Side-chain replacements in a minibinder for a Nannocystis sterol desaturase family protein

A surface rich in leucine, isoleucine and alanine offers plenty of nonpolar area to bury but few directional bonds to hold a partner in place. That is the problem posed by this site on a sterol desaturase family protein from Nannocystis, where greasy helices lie beside polar and charged residues. The binder has 66 residues, arranged as two helices and a tail.

Target sequence: MPERRPARWRRLLACKQHGLTFAALAVGEAWLCVRASATPFVVFAGTWLLGLATWTLLEYLLHRFAFHLPPAHPLALFGARQHFDHHAAPDRTPITKPLALTIPALLIGWLAARWLTGAELVAPLWAGLVAGYLGYEVMHVAAHVLAPAEHPLASFQRAHLDHHVDIRSNFGITSPLWDVLLGTRRR

Starting binder: MLEMYIEMYKQVVIVVNIDDISPDDMFELMLSLIKLWIKIIKAYNEYYDKRKNSGDDDDDDEFFLF

This is the structural model for those sequences.
């Protein structure tokens, strides 16, 4: 029988959560960039890149240590249940993290960062972080929706699909950097 | 579910519009956000348990839309 991938992918593409997440993060990114518009460009670019780098690390750490906790674990925070369901039925469940779970964490982190570093840098920092988050969600959806080797993200797609085969490896989606540095890269 | 999305929106508006905040007010706001977050996590866990126990197909009304 021919592959049934188009029917599953049509259901995933019709998932309202994906589109709403992309739109909300894009609007948030635009707002953060406007809020940071008075920041001198060199300071903005450096702080933004630090935010992006922070996202790649946060993505790795949460994915490796939090999202793979058993769903009943007392410390199952940051959507371990959502991630467990995603591994069990990646073609039948929303791929993006529900923003209701992640926005409070972003706001708490915003307040903490503002307290520690001052109000001037939090907007460009979060602009980089949210750009990383948006990139993660786009790449994550693309990894499951697009046919392999059809796009510029083929290597990242393969790494993530390999993660579904061996859940102890390839925790980074936006970047393999932390998998390489921390010894969890598998080809 | 709608009430939690409305509350989340209110918290976003409050946090992003703060220019000056005392350390005590910042602590109270962080506690409020943590309480909201726990409430949302519990709602998600309840939704998740309902899906697994019933075996119902997903539809838009049962998703965390946001």
């Amino acid at each position: 029988m021919p592959e049934r991938r188009p029917a599953r992918w049509r259901r995933l593409l019709a998932c309202k959560q994906h589109g709403l997440t992309f739109a909300a993060l894009a609007v948030g990114e635009a707002w953060l960039c406007v809020r940071a518009s008075a920041t001198p460009f060199v300071v903005f670019a450096g702080t933004w890149l630090l935010g992006l780098a922070t996202w790649t690390l946060l993505e790795y750490l949460l994915h490796r240590f939090a999202f793979h906790l058993p769903p009943a674990h007392p410390l199952a925070l940051f959507g371990a249940r959502q991630h467990f369901d995603h591994h069990a039925a990646p073609d039948r469940t929303p791929i993006t993290k529900p923003l209701a779970l992640t926005i409070p964490a972003l706001l708490i982190g915003w307040l903490a960062a503002r307290w520690l570093t001052g109000a001037e840098l939090v907007a460009p920092l979060w602009a980089g972080l949210v750009a990383g988050y948006l990139g993660y969600e786009v790449m994550h959806v693309a990894a499951h929706v697009l046919a392999p080797a059809e796009h510029p993200l083929a290597s990242f797609q393969r790494a993530h699909l390999d993660h579904h085969v061996d859940i102890r490896s390839n925790f980074g989606i936006t970047s393999p950097l932390w998998d390489v540095l921390l010894g969890t890269r598998r080809r | 579910m709608l009430e939690m999305y409305i509350e989340m929106y209110k918290q976003v508006v409050i946090v992003v519009n703060i220019d000056d905040i005392s350390p005590d007010d910042m602590f109270e706001l962080m506690l409020s956000l943590i309480k909201l977050w726990i409430k949302i996590i519990k709602a998600y866990n309840e939704y998740y348990d309902k899906r697994k126990n019933s075996g119902d197909d997903d539809d838009d009304d049962e998703f965390f839309l946001f």

All structures and binding effects here are computed estimates, and none has been tested by experiment. Each variant is made from, and compared with, the working design, meaning the best so far. Its replacements, always in the binder, carry forward only if it becomes the new working design.

What does Asn17Ala do in the first helix?

Result: Predicted binding is essentially unchanged, and Asn17 stays. The asparagine only grazes target Arg35, and alanine makes no lasting contact, so this side chain appears to contribute little. Elsewhere, binder Val16 loses its backbone hydrogen bond to Arg35, while binder Phe63 gains contact with target Arg10 and Leu13.

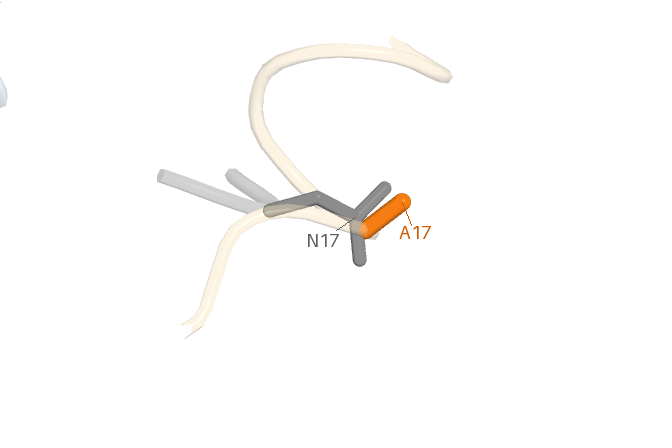
Asn17Ala, with the old side chain gray and the new one orange; target residues, blue in the close-ups, are too distant to appear here. Only one of the repeated predictions is pictured each time, with dashes for its possible hydrogen bonds; the discussion ignores those that don't recur across predictions.

How does Phe66Gln, at the tip of the tail, affect binding?

Result: Predicted affinity is lower, so the replacement is dropped. Phe66 rests against target Leu20 and Leu99 and forms a backbone hydrogen bond with target Ala100. Glutamine finds no stable partner. In this design, a polar amide seems unable to hold the tail on that nonpolar patch.

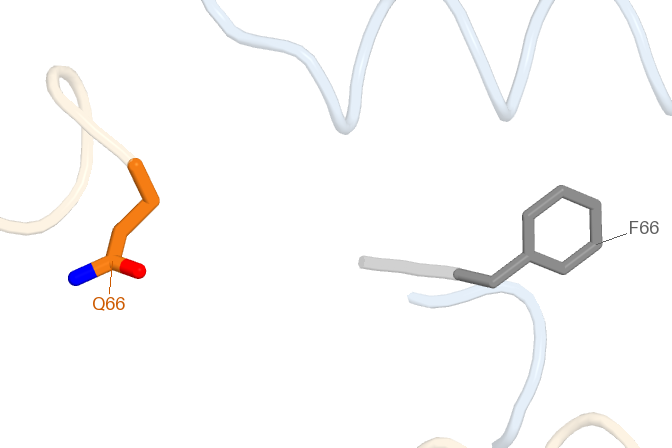
Phe66Gln, with the old binder laid onto the new pose and no target residue near enough to draw.

What follows from combining Val16Phe in the first helix with Tyr44Ser and Asp49Ser in the second?

Result: Predicted affinity decreases sharply, and no reliable pose emerges. In the working design, Val16 touches target Trp31, Tyr44 lies against target Gln82 and Leu101, and Asp49 forms a salt bridge with target Arg81. Crowding at position 16, a lost ring and a lost charge could each contribute, but cannot be separated.

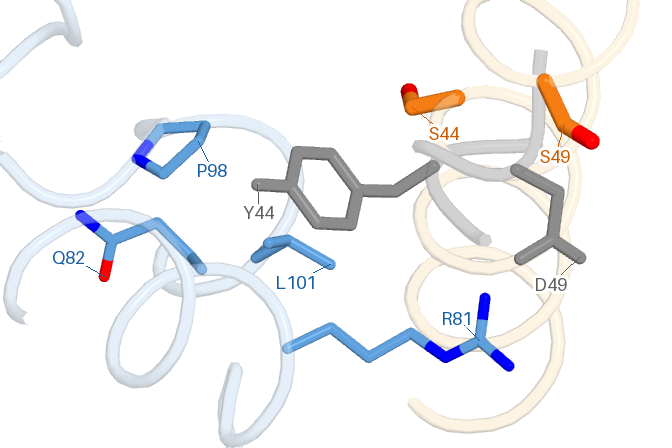
Tyr44Ser and Asp49Ser laid onto the earlier pose, with target Arg81, Gln82, Pro98 and Leu101.

How do Tyr5Asp, Asn17Ser and Tyr44His fare together?

Result: Predicted binding is greatly reduced, with no dependable placement of the binder. Aspartate brings a charge to where Tyr5 meets target Ala100, and histidine is smaller and more polar than the tyrosine beside target Leu101. These seem likelier causes than the change at position 17, which has already tolerated alanine.

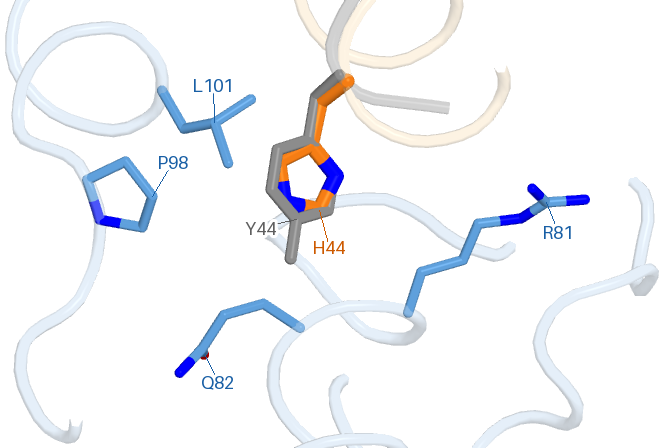
Tyr44His laid onto the earlier pose, with target Arg81, Gln82, Pro98 and Leu101.

What happens with Trp37Met, midway along the second helix?

Result: This replacement alone is expected to reduce affinity greatly. Trp37 spreads across target Phe78, Pro104, Ala105 and Ile108 and donates a hydrogen bond to the backbone of target Leu101. Methionine keeps only Pro104 and Ala105, and binder Tyr44 also loses Leu101. Hydrophobicity is apparently not enough here, since a slim thioether supplies neither the indole's broad face nor its NH donor.

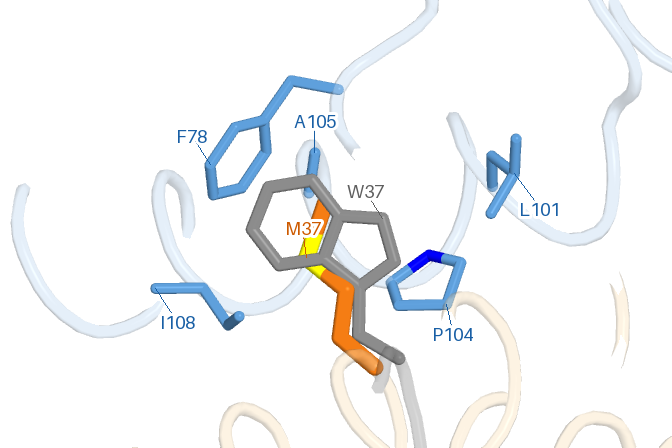
Trp37Met among target Phe78, Leu101, Pro104, Ala105 and Ile108.

What is the effect of Phe66Asp in the tail?

Result: Predicted affinity decreases, and Phe66 remains. Like glutamine, aspartate gives up the contacts with target Leu20, Leu99 and Ala100 without settling elsewhere. Binder Tyr44 again loses target Gln82. The likely cost is releasing the tail with nothing gained in exchange.

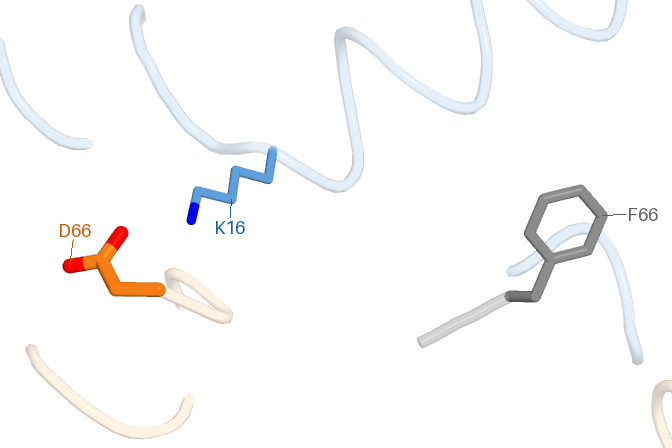
Phe66Asp near target Lys16, with the old binder laid onto the new pose.

What comes of Asn17Trp in the first helix with Ile34Leu and Arg51Glu in the second?

Result: Predicted binding is reduced. Tryptophan finds no lasting partner, and leucine brushes target Ile108 just as isoleucine does. The clearest change is the charge reversal, which exchanges Arg51's salt bridge to target Asp85 for one between Glu51 and target Arg10. Binder Trp37 also loses target Phe78. The new ion pair may be a poor trade, although its effect is not isolated.

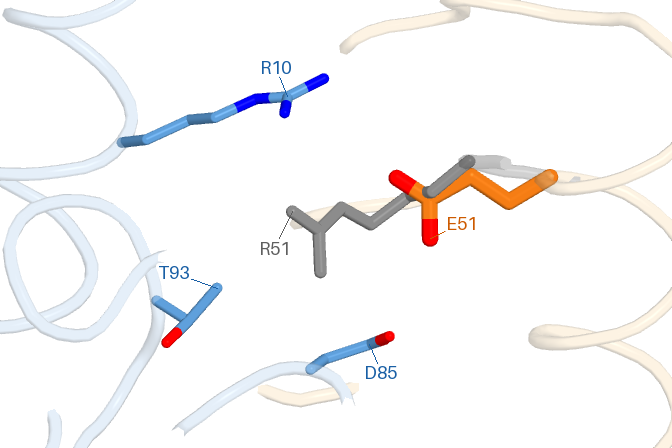
Arg51Glu with target Arg10, Asp85 and Thr93.

How does the design respond to Leu36Phe in the second helix?

Result: Predicted affinity is higher, and this variant becomes the working design. Leu36 has no consistent target contact, whereas the longer phenylalanine reaches target Pro104. An aromatic face pairs well with a proline ring, which may explain part of the gain. The tail may also contribute, as binder Asp58 and Asp61 now form salt bridges with target Arg11 and Lys16, respectively.

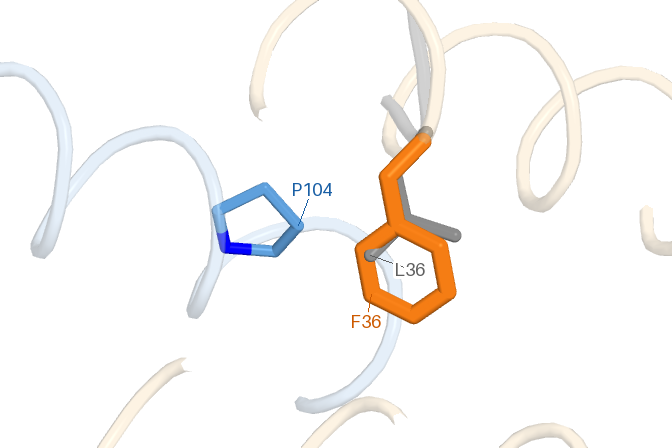
Leu36Phe beside target Pro104.

What do Tyr5Phe, Phe36Pro and Tyr48Phe do together?

Result: Predicted affinity is far lower, and the pose is uncertain. Tyr5 only skims target Ala100, but Tyr48 lies against target Arg81 and hydrogen-bonds to target Asp85, a bond that phenylalanine's side chain cannot make. Proline removes the ring that meets target Pro104 and, lacking a backbone NH, may bend the second helix. That distortion is a plausible cause, though unproven.

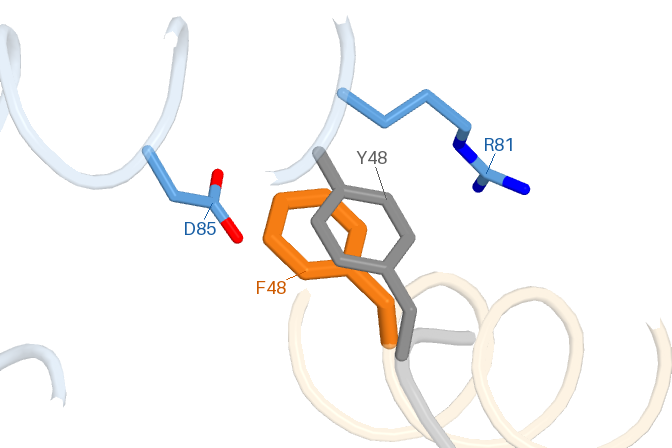
Tyr48Phe laid onto the earlier pose, with target Arg81 and Asp85.

What is the effect of Asp49Glu, late in the second helix?

Result: Predicted affinity stays about the same, so Asp49 is retained. Both acids form a salt bridge with target Arg81, whose flexible side chain can presumably accommodate the extra methylene. Binder Asn45 and Tyr48 lose their contacts with that arginine, and binder Ile18 gains one with target Arg114, with no clear net effect.

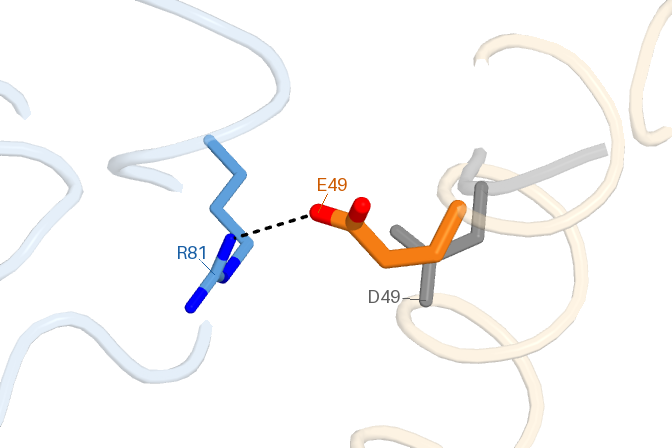
Asp49Glu with target Arg81.

How does Asp19Tyr, between the helices, fare with Leu33Tyr and Trp37Ile?

Result: The combination is expected to reduce affinity severely, and it yields no trustworthy pose. Asp19 bonds to target Arg114 through its backbone, so its side chain may matter less. Tyrosine puts a bulky, polar-tipped ring where Leu33 fits against target Leu107 and Ile108. Isoleucine, like methionine, lacks the reach and hydrogen-bond donor of Trp37, which could be enough to explain the loss.

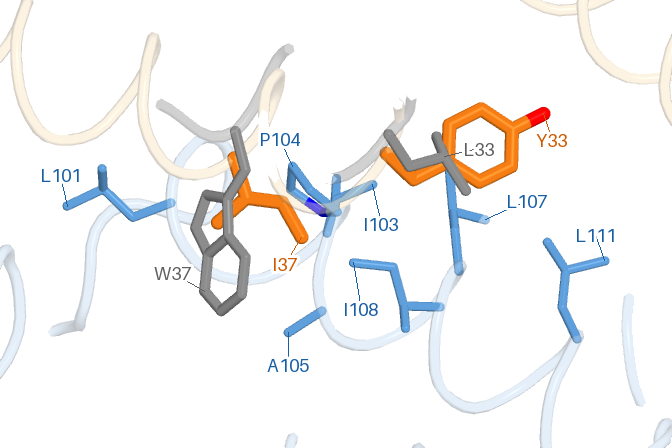
Trp37Ile and Leu33Tyr laid onto the earlier pose, with target Leu101, Ile103, Pro104, Ala105, Leu107, Ile108 and Leu111.

What does Leu33Phe do on its own?

Result: Predicted affinity decreases steeply. Phenylalanine keeps neither of leucine's contacts, with target Leu107 and Ile108, and the binder shifts. Farther along the helix, Ile40 and Tyr44 lose target Leu101, and Tyr48 loses target Arg81. Since both side chains are nonpolar, shape is the probable issue, with a rigid ring fitting poorly where leucine sits.

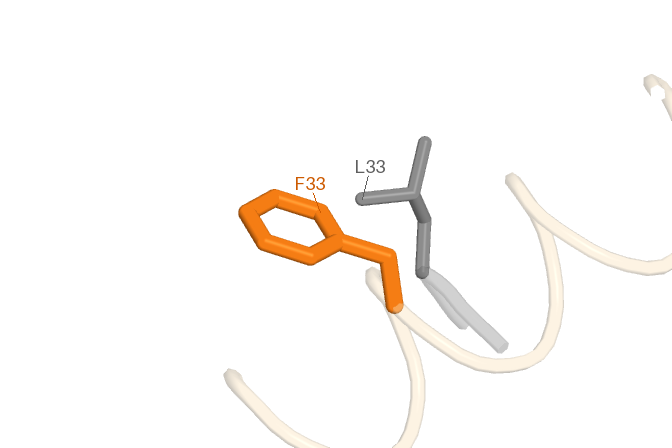
Leu33Phe, with the old binder laid onto the new pose and no target residue within drawing range.

What happens when Met30Ile, Phe36Glu and Phe66Gln are combined?

Result: Predicted affinity increases, and all three replacements enter the working design. Ile30 keeps methionine's contacts with target Leu111 and Ala112. Glu36 gives up target Pro104, while Gln66 leaves the patch around target Leu20 and forms a backbone hydrogen bond to target Arg11. The pose shifts, bringing binder Tyr5 onto Leu20 and binder Trp37 and Ile41 against target Leu101.

Phe66Gln alone lowers predicted affinity in the starting design, so its effect appears to depend on context. Here the tail has another attachment, and the first helix covers some of the vacated surface. The rearrangement may explain the gain, but no single replacement can be credited.

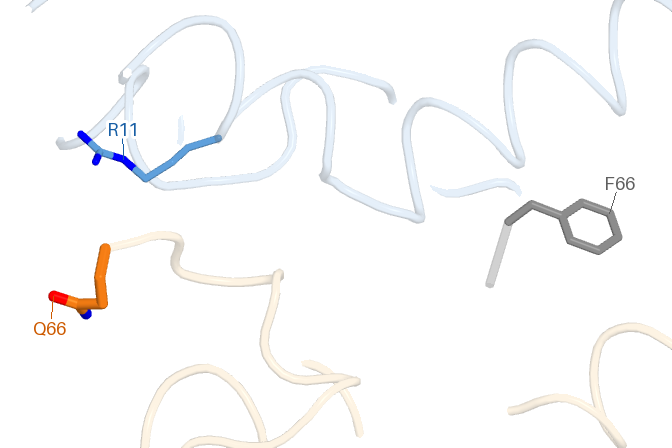
Phe66Gln with target Arg11, the old binder laid onto the new pose.

How does Ile41Leu in the second helix compare?

Result: There is no appreciable change in predicted affinity, and Ile41 stays. Both isomers touch target Phe78 and Leu101, with leucine trading target Ala100 for Leu77. Binder Asn45 meanwhile loses Leu77 and its hydrogen bond to target Arg81. This nonpolar spot seems to accept either branching pattern.

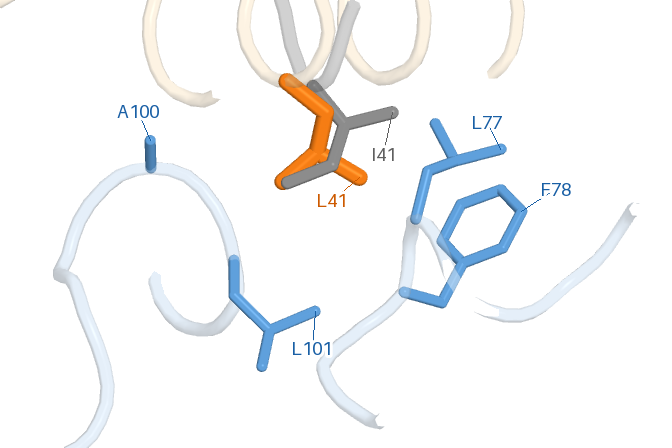
Ile41Leu among target Leu77, Phe78, Ala100 and Leu101.

What does Pro23Arg do at the start of the second helix?

Result: Predicted binding is about unchanged, so Pro23 is kept. Proline scarcely reaches target Trp115, whereas arginine lies against it and hydrogen-bonds to its backbone. However, binder Tyr5 loses target Leu20, and binder Val16 loses target Arg35 and Trp110. These losses may offset the gain, and exposed hydrogen bonds often add little because water competes for them.

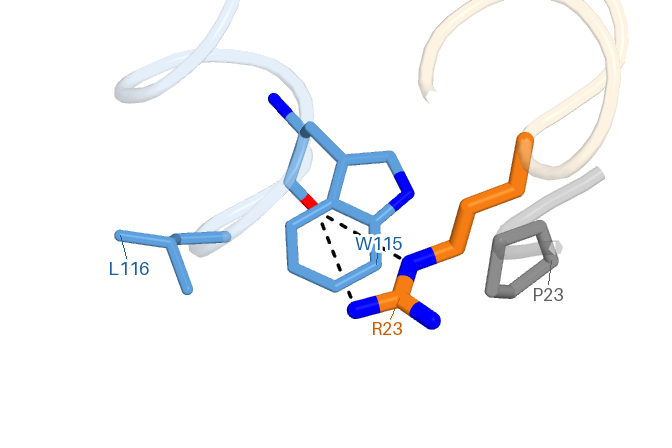
Pro23Arg with target Trp115 and Leu116.

What is the outcome of Tyr5Phe with Leu33Ser and Tyr44Gly?

Result: Predicted affinity is much lower. Phe5 keeps target Leu20 and adds Leu99, but Ser33 retains only target Ile108, losing Leu107. Tyr44 hydrogen-bonds to target Gln17 and covers Gln82, Pro98 and Ala100, whereas glycine merely brushes target Phe78. The two truncations probably leave gaps, and glycine may also loosen the helix.

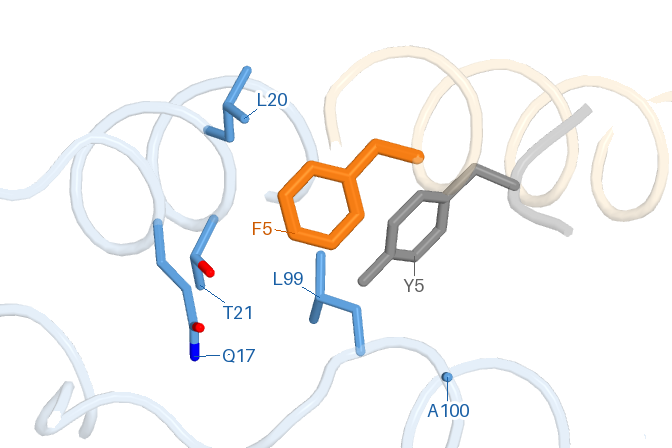
Tyr5Phe with target Gln17, Leu20, Thr21, Leu99 and Ala100.

How do Leu29Glu and Tyr48His in the second helix fare with Asp60Glu in the tail?

Result: Predicted binding is strongly reduced. Glu29 loses leucine's contact with target Leu111, and the pose shifts. His48 preserves the hydrogen bond to target Asp85 but rests on target Arg81 instead of Gln82. Asp60 has no regular partner, while Glu60 approaches the like charge of Asp85. Both lost nonpolar contact and repulsion may contribute.

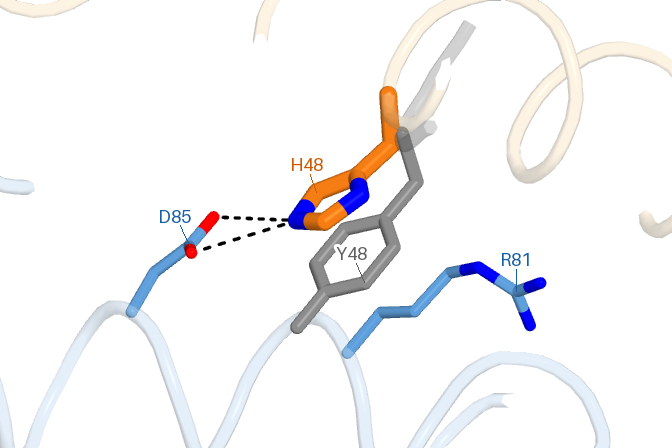
Tyr48His with target Arg81 and Asp85, the old binder laid onto the new pose.

What follows from Pro23Ile, Ile30Tyr and Asn45Met, all in the second helix?

Result: A large decrease in affinity is predicted. Ile23 loses proline's faint contact with target Trp115, while Tyr30 keeps target Leu111 and Ala112 and adds Ile108. Met45 abandons asparagine's hydrogen bonds to target Arg81, Gln82 and the Leu77 backbone. The pose shifts, and binder Met8 loses target Ala100 and Ile103. Losing the amide is a plausible cause, as is the added bulk at position 30.

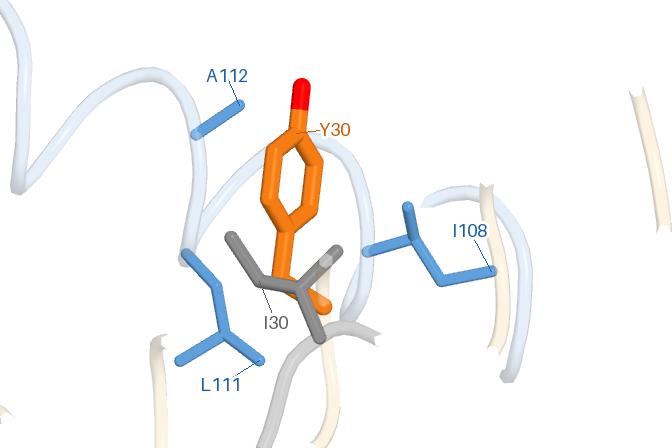
Ile30Tyr with target Ile108, Leu111 and Ala112.

The best design overall is the variant combining Met30Ile, Phe36Glu and Phe66Gln. Its predicted affinity is far higher than that of the starting binder, and its interface is modeled with confidence.

Final binder: MLEMYIEMYKQVVIVVNIDDISPDDMFELILSLIKEWIKIIKAYNEYYDKRKNSGDDDDDDEFFLQ

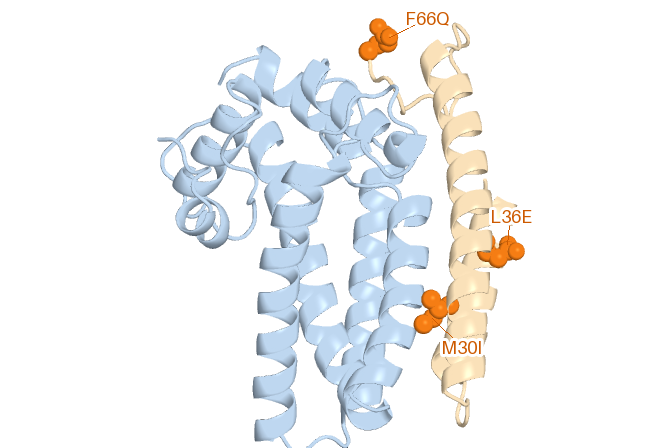
The final complex, with the target pale blue, the binder pale orange and side chains that differ from the start as orange spheres.

The predictions favor a closely fitted nonpolar core. The strongest evidence supports binder Trp37, with its broad ring and hydrogen bond to the target Leu101 backbone, and binder Leu33 against target Leu107 and Ile108. Around them, binder Met8, Val12, Val15, Met26, Leu29 and Ile30 cover the target from Ala100 to Trp115, and position 41 accepts isoleucine or leucine.

At the polar edge, the modeled interface favors Tyr44 near target Gln17 and Gln82, an amide at position 45, a donor at position 48 for target Asp85, and either acid at position 49 facing target Arg81. These preferences are less certain because most rest on combined replacements. Positions 17 and 23 appear more permissive, and the best choices at 36 and 66 seem to depend on the pose.

The predictions argue against shrinking Trp37 or putting an aromatic ring at position 33. More tentatively, they also disfavor stripping down Leu33 or Tyr44, placing proline in mid-helix, charging the nonpolar face and bringing an acid close to target Asp85.